Designing a minibinder against ribonuclease VapC

A phenylalanine, set just after a proline in a helix, marks this site on ribonuclease VapC from the Terrabacteria group. Around it lies a nonpolar patch with a charged rim.

Target sequence: MTSAREVLVIDASAVVAALVDTSSRGSWAEHLLLHPLAAPHLLDVEVTSSLRRAVATGALPPAAAADALDRFDELSIDRFPFRPFSTRIWSLRSAVSSYDAWYVAVAEALGAPLATLDRRLAGSPGPRCEFLVP

Starting binder, 80 residues: SPDPESVAAALFSVAEKSRAVFANREALSDDELYDAFSSLGSQLRQLRKQVSPDDPELAPLYNDVLREHVRRAMEVFQER

Here is the predicted structure of the unmutated complex.
């Protein structure tokens, strides 16, 4: 397709990879940032928590994490509240975590793919959205 | 092989339904809106499989219907 890029729902694994991962997964994730992006409000907490953990374990220097947070704040990502999706999130409780279910429900409601590095989520039997994985 | 006229008719039908759900959004519950938009999104995913990205009529039509459907869904769900 040569038209304007489709909206993608993006999770924290893909955002963090785009910001800090120098491997081919990071390169793959960087291309997602060319799309219009959507996510639950949960994204902000999960990205921050993931970077905090990377610093605490020594996987990422504090200065690199600060730079990543600044770059994250510059991304234009439309955010979605929890309440409109609460029934669907609950219905998915046997298949995926409620954290993941929120991303799935947004993707289903928008008719947009969920971009993630989590292949187990992408293979789960509950979601009715398409997935983009590396 | 998919019939181009049939695919176009299905795309117009989705567009009409998407507009109708959006116009009636204040009368619908969150669950009703979720079910309607997710069902129409699923129908668009199936129709995409029948649209060559190089088709000079169907590809622009598909992309327009999808873009407007997603825009309506975003407006609906961001406001609630």

Every structure and binding change here comes from a computer model's assessment of the interface, and none was measured.

At the start, the binder's second helix lays Y34 against that phenylalanine, target F85, while its third helix brings M74 and F77 to the patch around target F80. Each candidate is made from the best design so far, the incumbent, and compared with it. Edits always name binder residues.

1. Q: How would you characterise the binding outcome of Y34→L/N63→I? A: Binding is predicted to be impaired, and the starting design stays. Leucine still meets target F85, R88 and A109, but gives up target A105 and the tyrosine's hydrogen bond to target E108. On the third helix, I63 gains contact with target A4. The lost reach and hydroxyl plausibly outweigh that gain, though neither edit is tested alone.

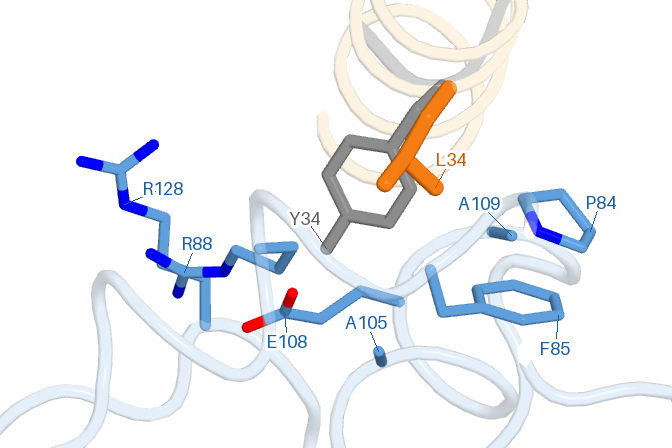
Y34→L beside target F85, R88 and E108, with the old side chain gray, the new one orange and target residues blue. Here and below, any dashes link polar atoms that lie close in one sampled model; the text goes by what most predictions agree on, which may be fewer bonds.

2. Q: How would binding shift if the binder took on D30→Y/R45→K? A: It is predicted to stay about level, so the incumbent remains. Tyrosine rests against target P84 as aspartate did. Lysine keeps contact with target E130 but loses arginine's hydrogen bond to the backbone of target R128, and binder R48 loses its salt bridge to target E6. These polar links appear dispensable here.

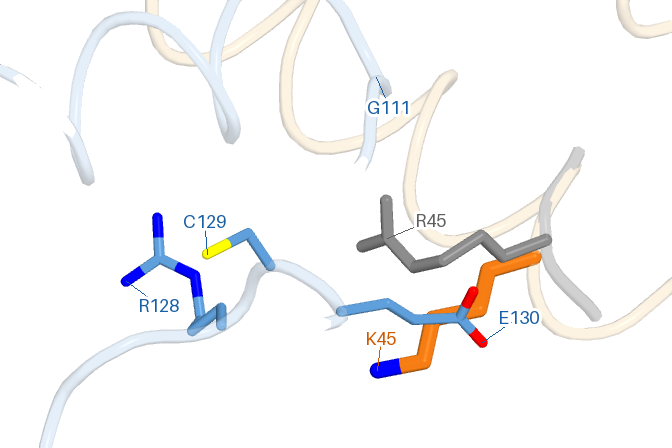
R45→K beside target R128 and E130.

3. Q: What does L66→Y/Q78→M do to the interaction? A: It tightens the modelled interaction, and both edits carry forward. On the third helix, Y66 keeps leucine's contact with target E6, while M78 touches target D78 as well as F80. Methionine's flexible, nonpolar chain may suit that aromatic neighbour better than an amide does. Elsewhere, binder K49 gains a salt bridge to target E130 and binder M74 leaves target L110, so the credit is hard to assign.

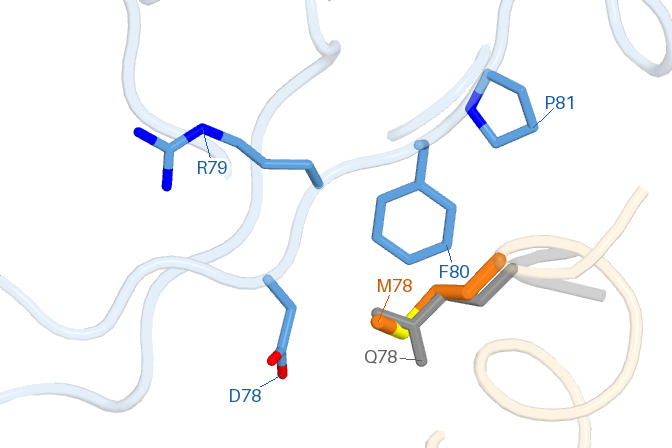
Q78→M beside target D78 and F80.

4. Q: Should the R48→M/M78→S candidate bind worse than the incumbent? A: Yes, it is predicted to, and it is set aside. Uncharged M48 cannot keep arginine's salt bridge to target E6 and finds no lasting partner. The short S78 retains target F80 but no longer reaches target D78. Either loss could matter.

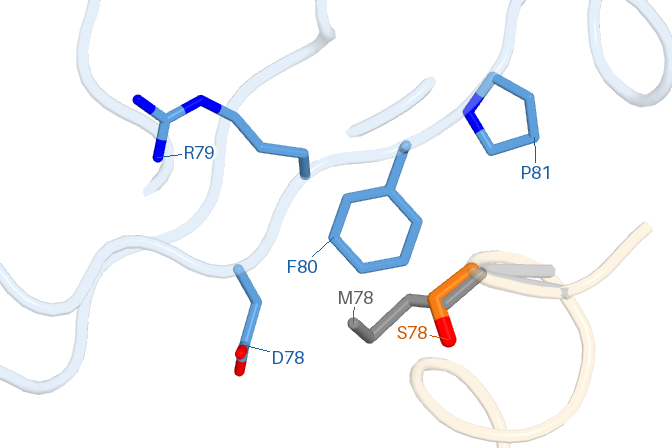
M78→S near target D78 and F80.

5. Q: Would you keep the G41→A/S42→E candidate or drop it? A: Keep it; predicted binding improves, making this the incumbent. Both new residues sit on the second helix and only graze the target, A41 at target E108 and G111, E42 at target R128. Binder Y66 gains a hydrogen bond to the backbone of target G111 and binder M74 regains target L110, although binder R48 and K49 lose salt bridges. The benefit may be indirect, perhaps because alanine and glutamate favor a helix more than glycine and serine do.

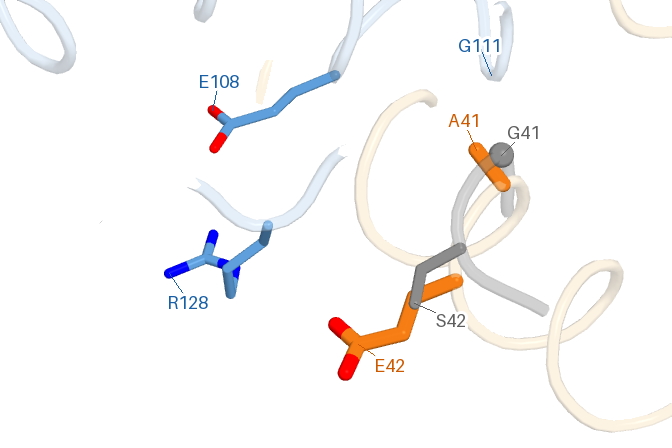
G41→A/S42→E with target E108, G111 and R128.

6. Q: What binding outcome do you expect from S38→E/R67→I? A: Computed binding is impaired, so neither edit stays. Where serine only skimmed the surface, E38 forms a salt bridge with target R128, but it also lies against target E108, where like charges may repel. I67 merely brushes target A4, and binder Y66 loses target E6. A new salt bridge does not guarantee a better design.

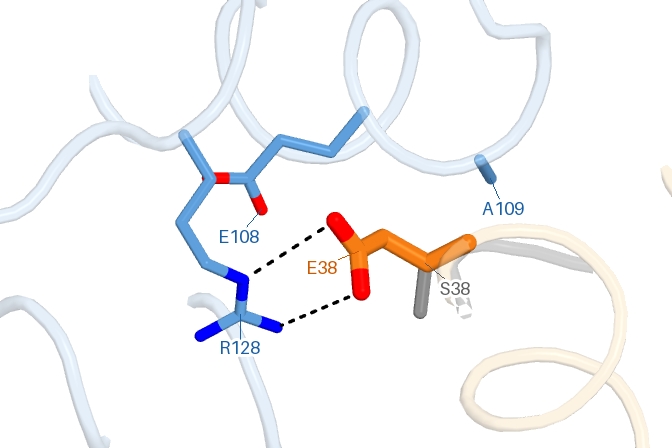
S38→E with target E108, A109 and R128.

7. Q: How would binding shift with M74→I/F77→W? A: It is predicted to weaken greatly, and the incumbent stands. Tryptophan meets the same residues as phenylalanine, target F80, P84, F85 and A109, but its neighbours lose ground: binder positions 73 and 74 part from target L110, and binder M78 from target F80. The larger ring may prop the third helix away, or branched isoleucine may lack methionine's reach.

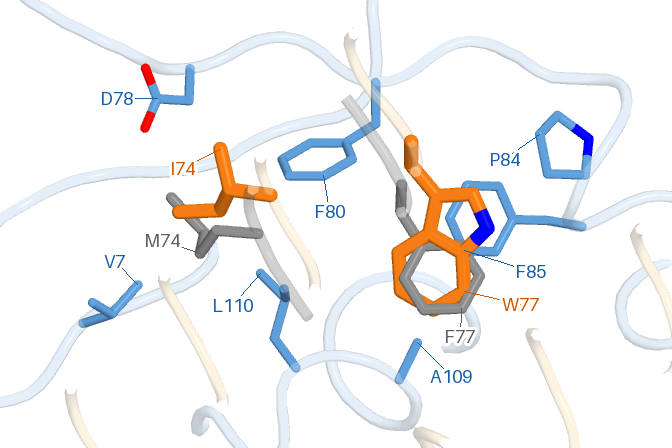
M74→I/F77→W with target F80, P84, F85 and L110.

8. Q: What does D31→E/R67→S do to the interaction? A: It loosens it in the model, and the candidate is dropped. Glutamate still touches target T87 but loses aspartate's hydrogen bond to it, suggesting that the extra carbon misplaces the carboxylate. Position 67 has no stable contact before or after. Binder Y66 also loses target E6, and binder A73 loses target L110.

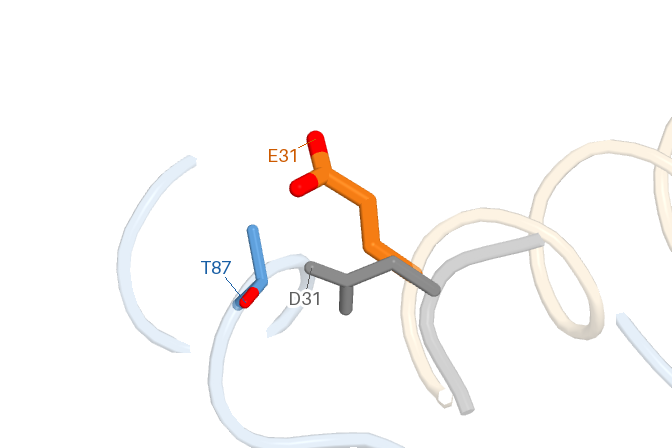
D31→E beside target T87.

9. Q: Should Y34→A/R80→K bind the target worse than the incumbent does? A: Yes, the prediction is worse, so it is passed over. Alanine gives up the tyrosine's hydrogen bond to target E108 and its contacts with target F85, R88, A105 and A109. At the binder's tip, K80 lets go of target P84. Binder F37 and S38 pick up target A109 and E108 respectively, apparently without making up the difference.

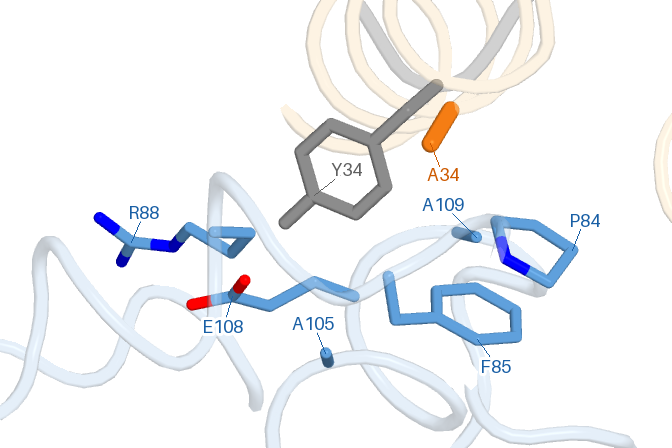
Y34→A with target F85, R88, E108 and A109.

10. Q: Would you keep or drop F77→M/R80→M? A: Drop it; predicted binding suffers badly. M77 retains target F80, F85 and A109 but loses target P84, which binder M80 still touches as arginine did. So small a change in contacts does not explain so large a fall.

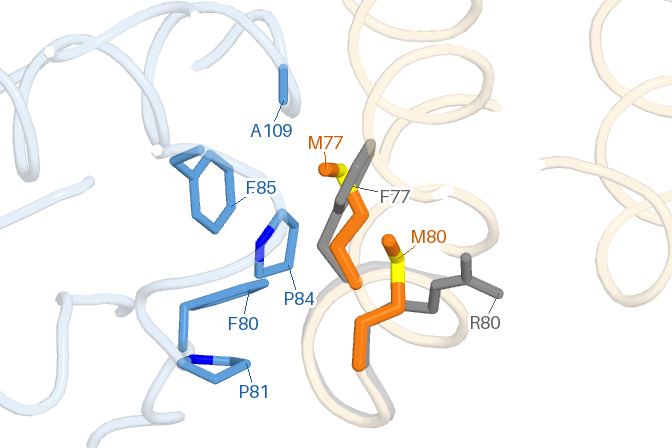
F77→M/R80→M with target F80, P84 and F85.

11. Q: How would you characterise the outcome of D30→G/M78→Q? A: Modelled binding is severely impaired, and the incumbent stays. Glycine loses the contact with target P84 and may loosen the start of the second helix. Glutamine keeps target F80 and trades target D78 for a hydrogen bond to the backbone of target R79. The result fits a preference for methionine at 78, though glycine could share the blame.

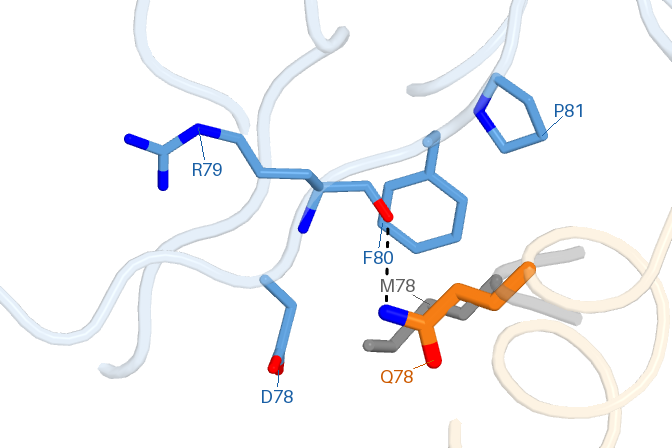
M78→Q with target D78, R79 and F80.

12. Q: How would binding shift if the binder took on D30→N/F77→L? A: It is predicted to strengthen, and this candidate becomes the incumbent. N30 keeps the contact with target P84. L77 holds target F80, P84 and F85 while releasing target A109, whose backbone now forms a hydrogen bond with binder H69. Compact leucine may let the third helix settle differently, although asparagine's share cannot be separated out.

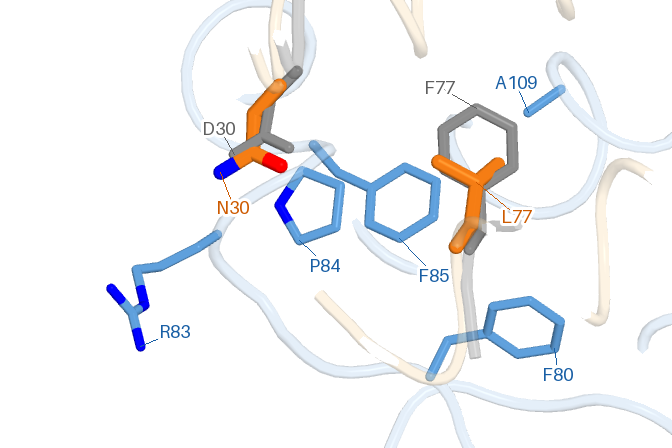
D30→N/F77→L with target F80, P84, F85 and A109.

13. Q: What does Y66→L/M78→A do to the interaction? A: It loosens the predicted interaction sharply, so both edits are discarded. Leucine loses target E6 and has no hydroxyl to bond with the backbone of target G111. Alanine keeps target F80 but falls short of target D78. The incumbent's links from binder R67 to target E6 and from binder H69 to target A109 also vanish, suggesting a disturbance along the third helix.

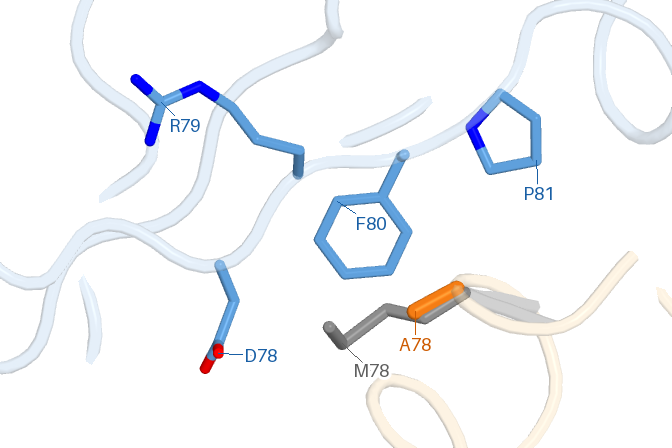
M78→A near target D78 and F80.

14. Q: Should the N30→M/H69→L candidate bind worse than the incumbent? A: Yes, far worse by prediction, and it is left behind. M30 touches target R83 as well as P84, but L69 loses histidine's hydrogen bond to the backbone of target A109 and finds no replacement. Binder R67 loses its salt bridge to target E6, and binder M74 loses target D78. These losses together may outweigh the gains, which include a bond from binder Y66 to the backbone of target L110.

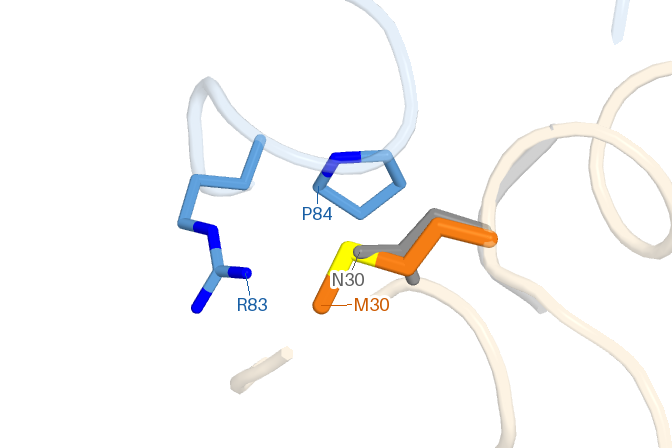
N30→M beside target R83 and P84.

15. Q: Would you keep the D31→S/L77→D candidate or drop it? A: Drop it; computed binding suffers greatly. The model cannot place this binder reliably, so its contacts are unknown. Aspartate would put a charge where leucine sat among nonpolar target F80, P84 and F85, which is probably costly. Serine might also fail to preserve the hydrogen bond to target T87.

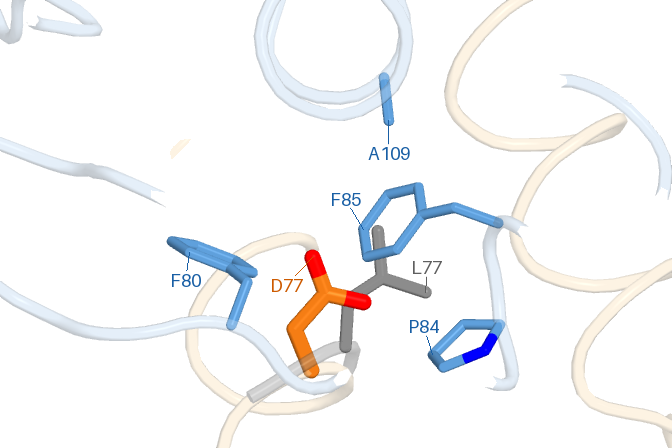
L77→D, laid onto the earlier design's pose, with target F80, P84 and F85.

16. Q: What binding outcome do you expect from N30→Y/Y34→M? A: Predicted binding is heavily impaired, and the incumbent holds. M34 covers the same nonpolar surface as tyrosine but loses the hydrogen bond to target E108. Y30 adds target R83, while binder R67 and M74 lose target E6 and D78 respectively. Tyrosine at 30 was tolerated in candidate 2, which points toward position 34, though the background differs.

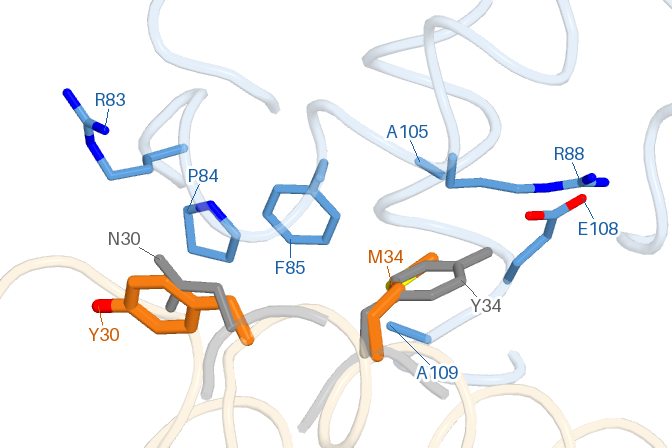
N30→Y/Y34→M with target R83, P84, F85 and E108.

17. Q: How would binding shift with Y34→S/A73→M? A: It is expected to weaken greatly, so the incumbent stays. Serine keeps none of the tyrosine's contacts, M73 presses against target A109 where alanine only brushed it, and the binder sits differently on the target. Removing a large side chain from one helix while adding bulk to the other may tip it out of place.

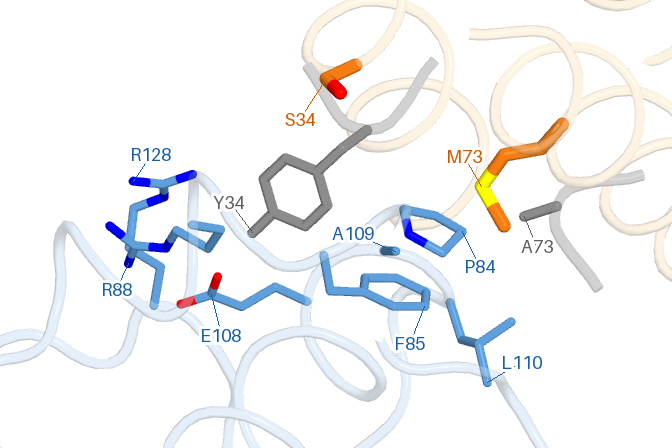
Y34→S/A73→M with target F85, E108, A109 and L110.

18. Q: What does F37→L/R45→K do to the interaction? A: Nothing notable; the predicted interaction holds, and the incumbent is retained. Either side chain at 37 only grazes target A109. K45 keeps the hydrogen bond to the backbone of target R128 and adds contact with target E130. Binder H69 loses its bond to target A109, so that bond seems either inessential or offset by new contacts, such as binder A73 with target L110.

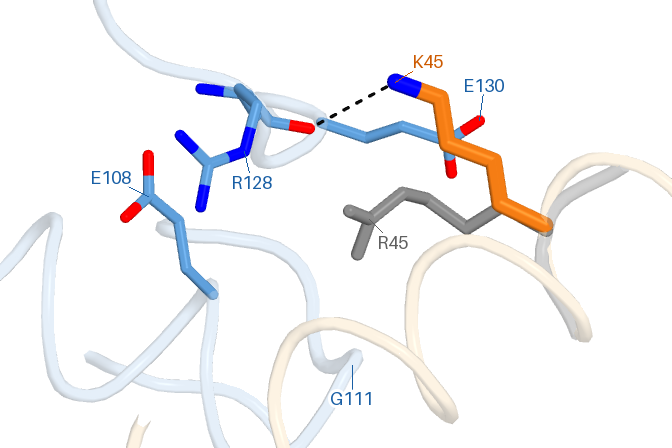
R45→K with target E108, R128 and E130.

The best design overall is candidate 12, predicted to bind far better than the start. It carries D30→N/G41→A/S42→E/L66→Y/F77→L/Q78→M.

Final sequence: SPDPESVAAALFSVAEKSRAVFANREALSNDELYDAFSSLAEQLRQLRKQVSPDDPELAPLYNDVYREHVRRAMEVLMER

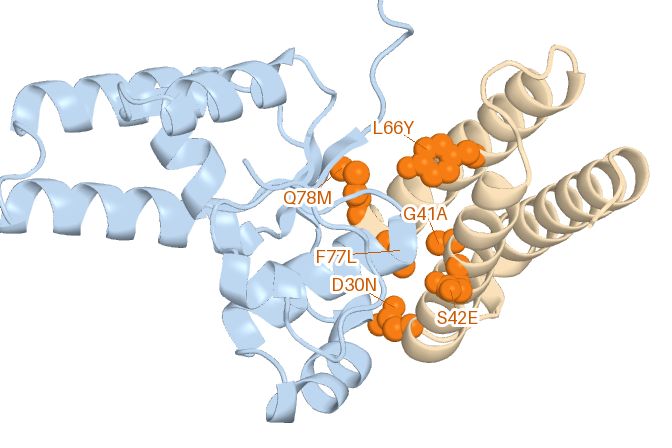
The final complex, with the target pale blue, the binder pale orange and side chains that differ from the start as orange spheres.

What does this target want from a binder? Because the edits came in pairs, preferences at single positions are inferences. On the second helix, the predictions favor tyrosine at 34, with its ring against target F85 and its hydroxyl bonded to target E108; every candidate replacing it fares worse. They also favor aspartate at 31 for target T87, and the helix-friendly pair A41 and E42. Position 30 accepts asparagine or aspartate beside target P84, and 45 accepts arginine or lysine.

On the third helix, they favor leucine at 77 among target F80, P84 and F85, flanked by long, flexible methionines at 74 and 78. Tyrosine at 66 and, less certainly, histidine at 69 supply hydrogen bonds to the target's backbone. The predictions argue against charge, tryptophan or methionine at 77, short or polar side chains at 78, and an acid at 38 beside target E108.